This site on the mitochondrial Rieske subunit of the eukaryotic cytochrome b-c1 complex poses a mixed chemical problem. Its strands and loops present hydrophobic side chains among charged residues and exposed backbone groups, so a binder has to cover nonpolar surface without stranding polar atoms. The binder here is a 94-residue minibinder. All structures are computed rather than measured, and every effect on binding is a prediction drawn from them.

Target sequence: MVGSMGLLSAAGAKSTVEAFLSSIAASADVLAMAKVEVKLGAIPEGKNVIIKWQGKPVFIRHRTADEIDEANQVDIKTLRDPQNDIDRVKKPEWLVMLGICTHLGCVPIGEAGDFGGWFCPCHGSHYDISGRIRRGPAPLNLEIPQYEFSDEETLLVG

Starting binder, the first parent sequence: GEEVPIKEVDKLPKPEGVSDEIFEKAKELVIEQLKELEEKGYVKFDDAYVDKNVQLVDGVLQLLVYSKDNVLLVYVAINKDTGEVHIEEYPELQ

A model of the two together, with the target as the first chain:
């Protein structure tokens, strides 16, 4: 009884765990596809590239020294959503953010608006060169996704 | 799946609340801009796709065209009520 119960319980628990792990494995397949690799050498200074990730546009800008300085000169006490540029980037020259306006989810247009950054065409939200909300109805800065530099030339988003 | 090859753009589902005229205009614009990028050597037209999830957000229709490497090439936003059009091309170095 105990041996047979233990064996059946162990085999049944293993089969149940394998079925559960097969369901999680489908989730793991989704998680394995959650990351995208970007080769930074293809992005000239002062240019934007937009990559589709998880059905969403991800903005990647190779910022100039002047743009970095401009971002760092903003007094955060004046911001609707206060955040220092240094807390939004891991390397000053690489701004990585979701291209989803925090108002209703339109895709902002780069190199537009009155603050040197992005402009949302739906309701006229203006974001600065750090992706921070400066004017219009959007309540929050553009979101910074999870990402890392896997080496000096490679960005991994997700 | 979630991608519609640009040469099959007529299979792109039209979102509720936008007229056939506005939707056709949006499709024409993305095709026109993508062909200009091809003429400049930035992309092969046949390799591009449109995001199947066409969004109509508070009256603004948004079409996004990507390369086979998931790089955004063309963005068209049209206000369905005013007809105002925004177009962006993203011709990165080839």
């Amino acid at each position: 009884m105990v041996g047979s119960m233990g064996l059946l319980s162990a085999a049944g628990a293993k089969s149940t765990v394998e079925a559960f792990l097969s369901s999680i494995a489908a989730s793991a397949d989704v998680l394995a596809m959650a990351k995208v690799e970007v080769k930074l050498g293809a992005i000239p200074e002062g240019k934007n590239v937009i990559i589709k990730w998880q059905g969403k546009p991800v903005f990647i800008r190779h910022r100039t020294a002047d743009e970095i300085d401009e971002a760092n000169q903003v007094d955060i006490k004046t911001l609707r959503d206060p955040q220092n540029d240094i807390d939004r980037v891991k390397k000053p020259e690489w701004l990585v953010m979701l291209g989803i306006c925090t108002h209703l989810g339109c895709v902002p247009i780069g190199e537009a608006g009155d603050f040197g950054g992005w402009f949302c065409p739906c309701h006229g939200s203006h974001y600065d060169i750090s992706g921070r909300i400066r004017r219009g109805p959007a309540p929050l800065n553009l979101e910074i996704p999870q990402y890392e530099f896997s080496d000096e030339e490679t960005l991994l988003v997700g | 799946g979630e991608e519609v090859p640009i040469k099959e753009v007529d299979k792109l589902p039209k979102p509720e609340g936008v007229s056939d005229e506005i939707f056709e205009k949006a499709k024409e614009l993305v095709i026109e801009q993508l062909k200009e990028l091809e003429e400049k050597g930035y992309v092969k037209f046949d390799d591009a796709y449109v995001d199947k999830n066409v969004q109509l957000v508070d009256g603004v229709l948004q079409l996004l065209v990507y390369s086979k490497d998931n790089v955004l090439l063309v963005y068209v936003a049209i206000n369905k009520d005013t007809g105002e059009v925004h177009i962006e091309e993203y011709p990165e170095l080839q």

## Mutant 1

Within the binder, the V57H/Y66F change decreases predicted affinity for the target. Binder V57 rests against target L104 and C106; histidine keeps the C106 contact and hydrogen-bonds to the L104 backbone instead. Binder F66 lies against target K52 as the tyrosine does. The pose shifts, and neither mutation can be blamed separately.

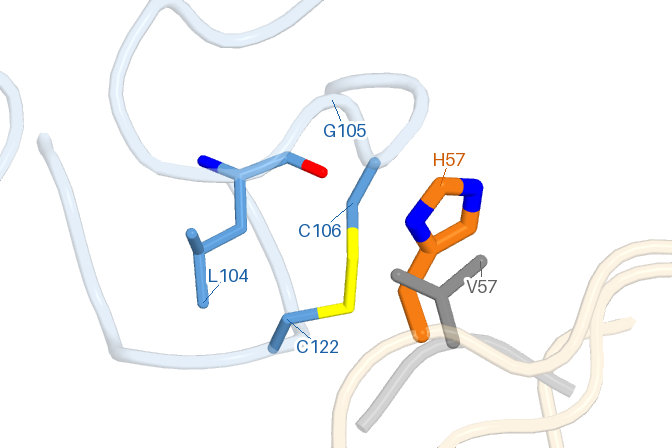
V57H beside target L104, G105, C106 and C122, with the old side chain gray, the new one orange and target residues blue. In every panel, a dashed line is a polar contact in that particular model; the text goes by what most predictions agree on, which may be fewer bonds.

## Mutant 2

For V57H/L93P, predicted affinity goes down. The histidine again bonds to the target L104 backbone, while proline gives up the leucine's contact with target P44. In the shifted pose, binder L64 reaches target V107, but binder D58 and H86 leave target L104 and P121, respectively. The lost packing may outweigh the gains.

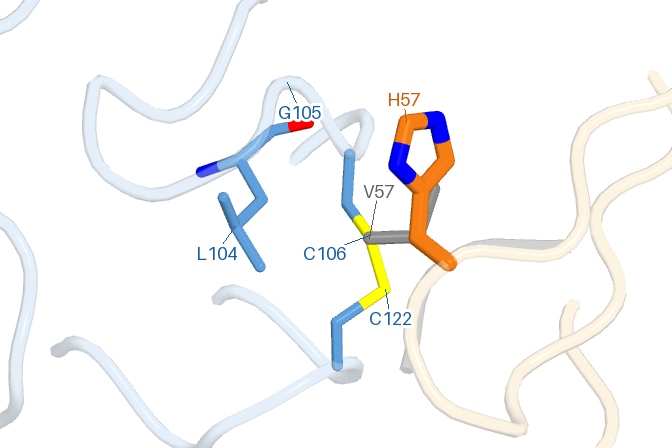
V57H near target L104, G105, C106 and C122, with the old binder laid onto the new pose.

## Mutant 3

Mutant D58G/V71D/L93A is modelled as a severely compromised binder. Binder D58 touches target L104 and hydrogen-bonds to target H123, whereas glycine only grazes them. Binder A93 loses target P44, position 71 stays marginal to the interface, and the pose moves. Losing the aspartate's contacts is one plausible cause.

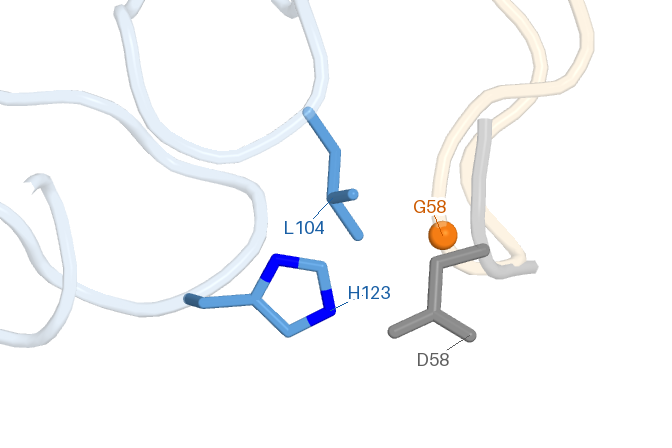
D58G with target L104 and H123.

## Mutant 4

For binding to the target, E88A/E92W is predicted to be beneficial. Alanine removes a carboxylate from against target I109, leaving little contact. Tryptophan settles onto target P44 and V49, where binder E92 has no lasting partner, and the pose shifts. Either mutation could suit these nonpolar surfaces. Both are carried into the new parent sequence.

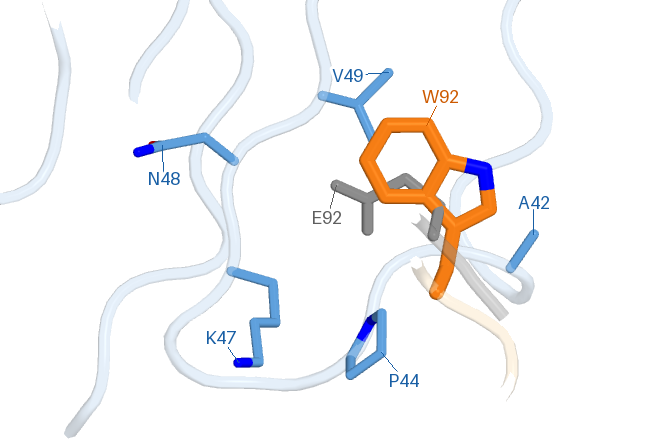
E92W with target A42, P44, K47, N48 and V49.

## Mutant 5

With Y66K/Y75F/Y90L, predicted binding suffers greatly. In the parent sequence, Y66 meets target K52, Y90 meets target I50, and Y75 covers target V107 and I109 while hydrogen-bonding to the V107 backbone. The mutant cannot be placed reliably, so its contacts are unknown. Repulsion between lysines and the missing Y75 hydroxyl are possible costs.

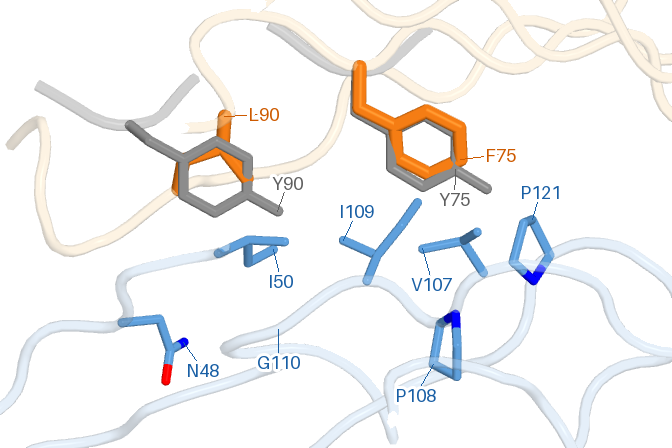
Y75F/Y90L laid onto the earlier design's pose, with target N48, I50, V107, P108, I109, G110 and P121.

## Mutant 6

The V57H/N70D change decreases the binder's computed affinity. Histidine contacts target G105 and C106 in place of L104 and C106. Binder position 70 keeps its backbone hydrogen bond to target K52, which makes the bulkier histidine the likelier cause.

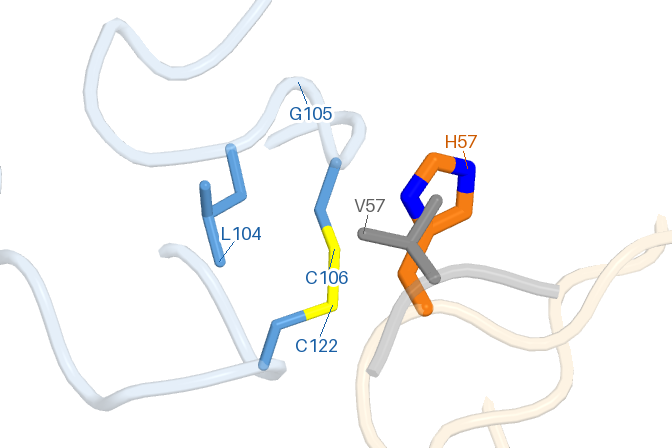
V57H with target L104, G105, C106 and C122.

## Mutant 7

For D58L/V60E/L72V, predicted affinity falls sharply. Binder L58 still touches target L104 and H123 but loses the hydrogen bond. Binder E60 extends from target C122 to P121, bringing a probably unwelcome charge to a largely nonpolar spot. Binder V72 preserves the backbone bond and packing with target I50. The pose also shifts, separating binder V57 from target L104.

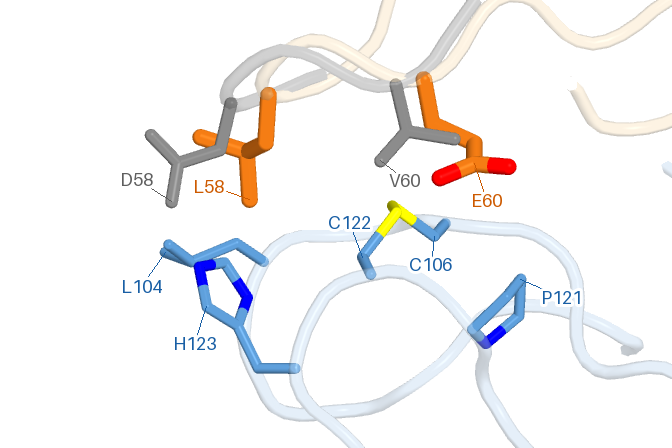
D58L/V60E with target L104, C106, P121, C122 and H123.

## Mutant 8

Mutant G59P/N70D/A88K is modelled as an improved binder. Where alanine only brushes target I109, lysine lies along it and forms a salt bridge with target E111. That pairing of hydrocarbon stem and charged tip is a likely contributor. Binder P59 newly grazes target C122 and H123 and may stiffen its loop, while D70 retains the backbone bond to target K52.

As the pose shifts, binder V57 and D58 leave target L104, V57 gains target C122, and D58 exchanges its hydrogen bond to target H123 for a backbone one. Binder Q62 adds packing against target V107. This mutant becomes the parent sequence.

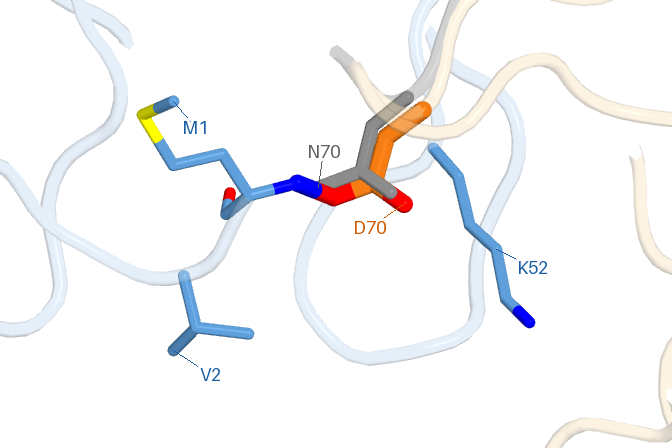
N70D with target M1, V2 and K52.

## Mutant 9

With V57H/W92P, predicted binding is essentially unaffected. Histidine keeps the valine's contacts with target C106 and C122, adding G105 and a bond to the L104 backbone. Binder W92 has no stable contact in this parent, nor does proline, although binder L93 now reaches target I43 and P44. Losses at target I51 and I109 may offset these gains. The parent sequence stays.

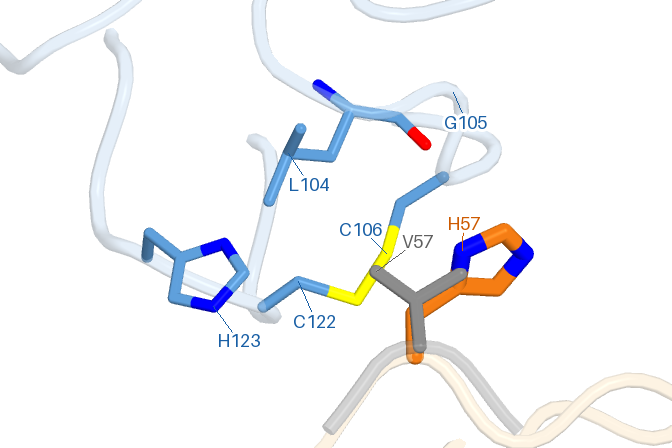
V57H with target L104, G105, C106, C122 and H123.

## Mutant 10

On the matter of D69V/D70V/Y75I, predicted binding suffers badly. Binder position 69 remains off the interface, and V70 keeps the backbone bond to target K52. Isoleucine, however, merely skims target V107 and P108, losing the tyrosine's hydrogen bond and packing. That loss is the most apparent explanation.

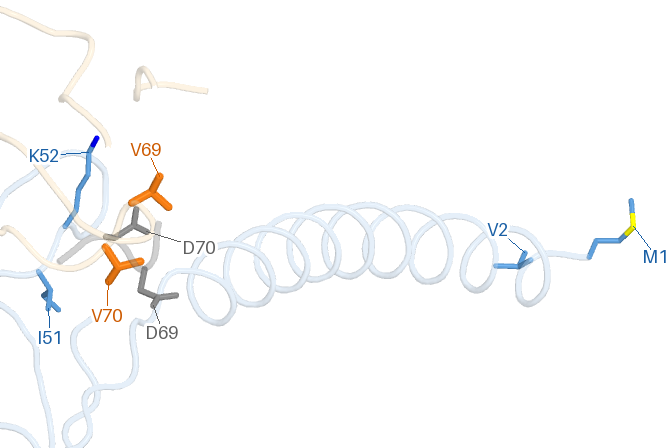
D69V/D70V with target M1, V2, I51 and K52.

## Mutant 11

The L63I/D70N change does not appreciably alter predicted affinity. Neither residue at binder position 63 engages the target, and asparagine maintains the backbone bond to target K52. This reversion suggests that N70D contributes little in mutant 8. The parent sequence is retained.

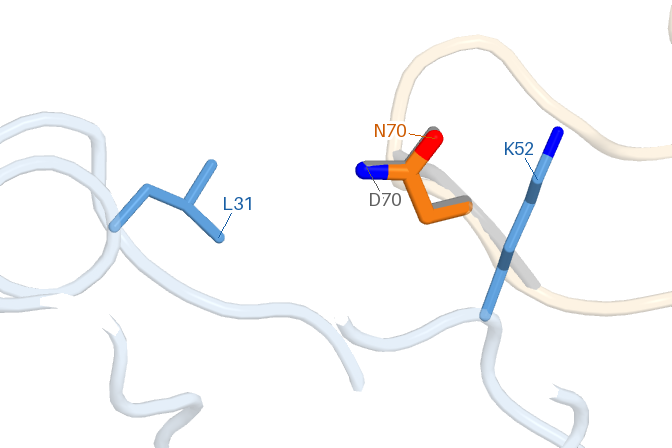
D70N near target L31 and K52, with the old binder laid onto the new pose.

## Mutant 12

For V60W/Y75M, computed affinity drops steeply. Tryptophan keeps the valine's contact with target C122 and adds P121 and a hydrogen bond to the C122 backbone. Methionine still covers target V107 and I109 but cannot replace the tyrosine's hydrogen bond, and binder L64 loses target V107. The missing bond, the tryptophan's bulk or both could be responsible.

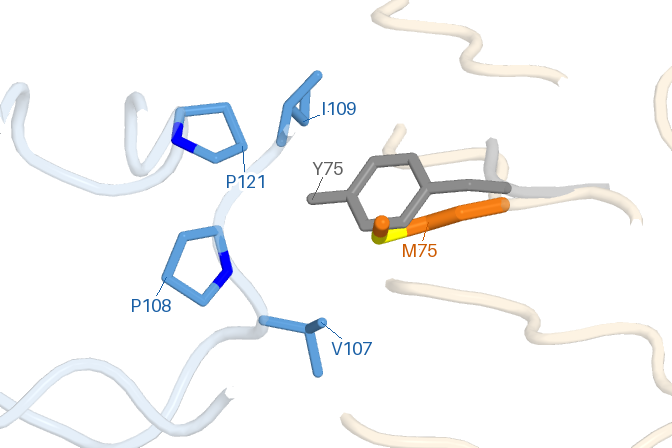
Y75M with target V107, P108, I109 and P121.

## Mutant 13

Mutant D70E/Y75F/K88L is predicted to be a much weaker binder. Phenylalanine preserves packing on target V107 and I109 without the hydrogen bond. Leucine abandons target I109 and the E111 salt bridge, scarcely reaching I50. Binder E70 keeps its backbone bond and adds packing on target K52, but binder D51 loses its salt bridge to that lysine. The combined polar losses probably matter.

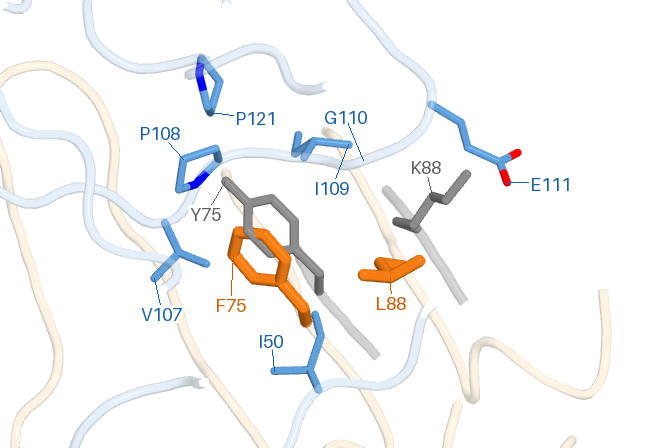
Y75F/K88L with target I50, V107, P108, I109, G110, E111 and P121.

## Mutant 14

For binding to the target, P59N/D70G is predicted to be harmful. Asparagine loses the proline's light touch on target C122 and H123, while glycine keeps the backbone bond to target K52. Binder D58 rearranges against target H123, and binder Q62 loses packing on target V107. Both mutations may make their loops more flexible and costlier to order.

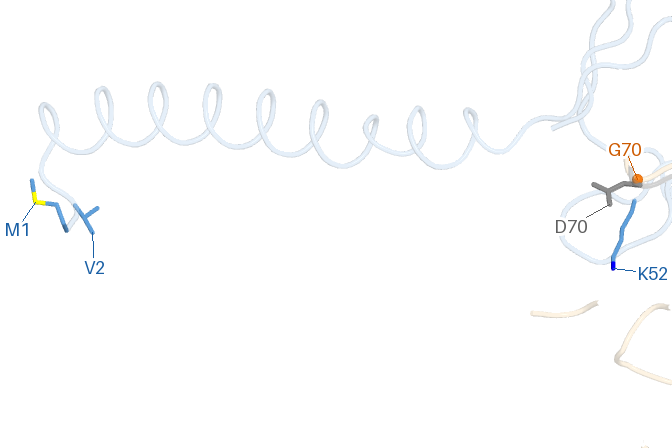
D70G with target M1, V2 and K52.

## Mutant 15

With Y66L/K88Y, modelled binding suffers heavily. Leucine still contacts target K52, but the new tyrosine lies on target I50, forfeiting binder K88's contacts with target I109 and E111. The pose moves, and binder L64 leaves target V107. As in mutant 13, the missing salt bridge is a reasonable suspect.

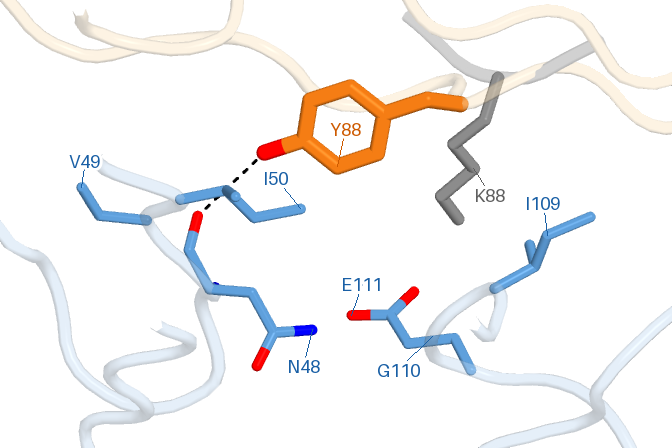
K88Y with target N48, V49, I50, I109, G110 and E111.

## Mutant 16

The D70I/L72M change decreases the binder's expected affinity. The backbone bonds to target K52 and I50 persist, and methionine rests on I50 as leucine does. Only binder V71's contact with target I51 disappears, so the contacts explain little of this result.

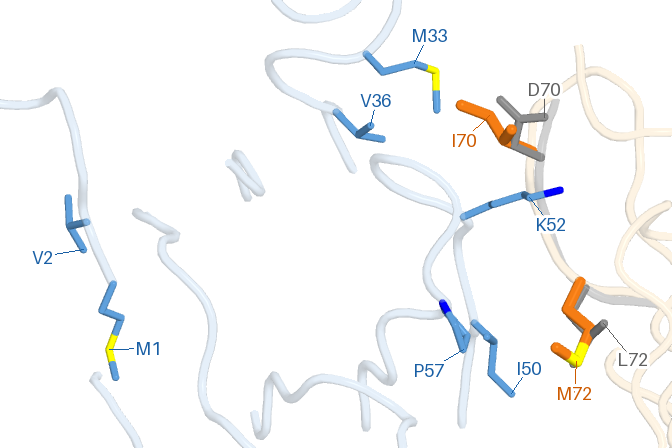
D70I/L72M with target M1, V2, M33, V36, I50, K52 and P57.

## The resulting design

Mutant 8 is the best design overall, carrying G59P/N70D/E88K/E92W relative to the start. It is predicted to bind far better than the starting binder, and its interface is modelled with confidence.

Final sequence: GEEVPIKEVDKLPKPEGVSDEIFEKAKELVIEQLKELEEKGYVKFDDAYVDKNVQLVDPVLQLLVYSKDDVLLVYVAINKDTGEVHIKEYPWLQ

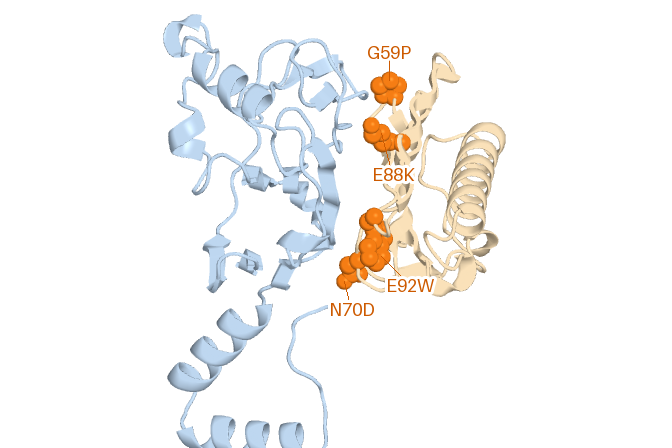
The whole final complex, with the target pale blue, the binder pale orange and side chains that differ from the start as orange spheres.

## What this target wants

The predictions favor side chains that combine packing with a polar bond. Binder Y75 and Q62 both cover target V107 and hydrogen-bond to its backbone. Every mutant replacing Y75 fares far worse, even with phenylalanine, although each carries other mutations. At binder position 88, the models favor lysine, which spans target I109 and E111, over leucine or tyrosine.

Along the target strand, binder positions 70 and 72 pair backbones with target K52 and I50. Aspartate and asparagine appear interchangeable at 70; mutants with other residues there keep the bond yet do worse. The favored design surrounds target K52 with aromatic Y49 and Y66 and acidic D51, and covers target I50 and I51 with L72, Y90 and V71. Binder L64 adds packing on target V107, and binder H86 on target I109, F119 and P121.

Near target C106, C122 and H123, the predictions favor compact valines at binder positions 57 and 60, with D58 and P59 between them. They discourage glycine or leucine at 58 and charge or bulk at 60, and no mutant with histidine at 57 improves on its parent. Because no mutation is tested alone, each of these preferences remains an inference.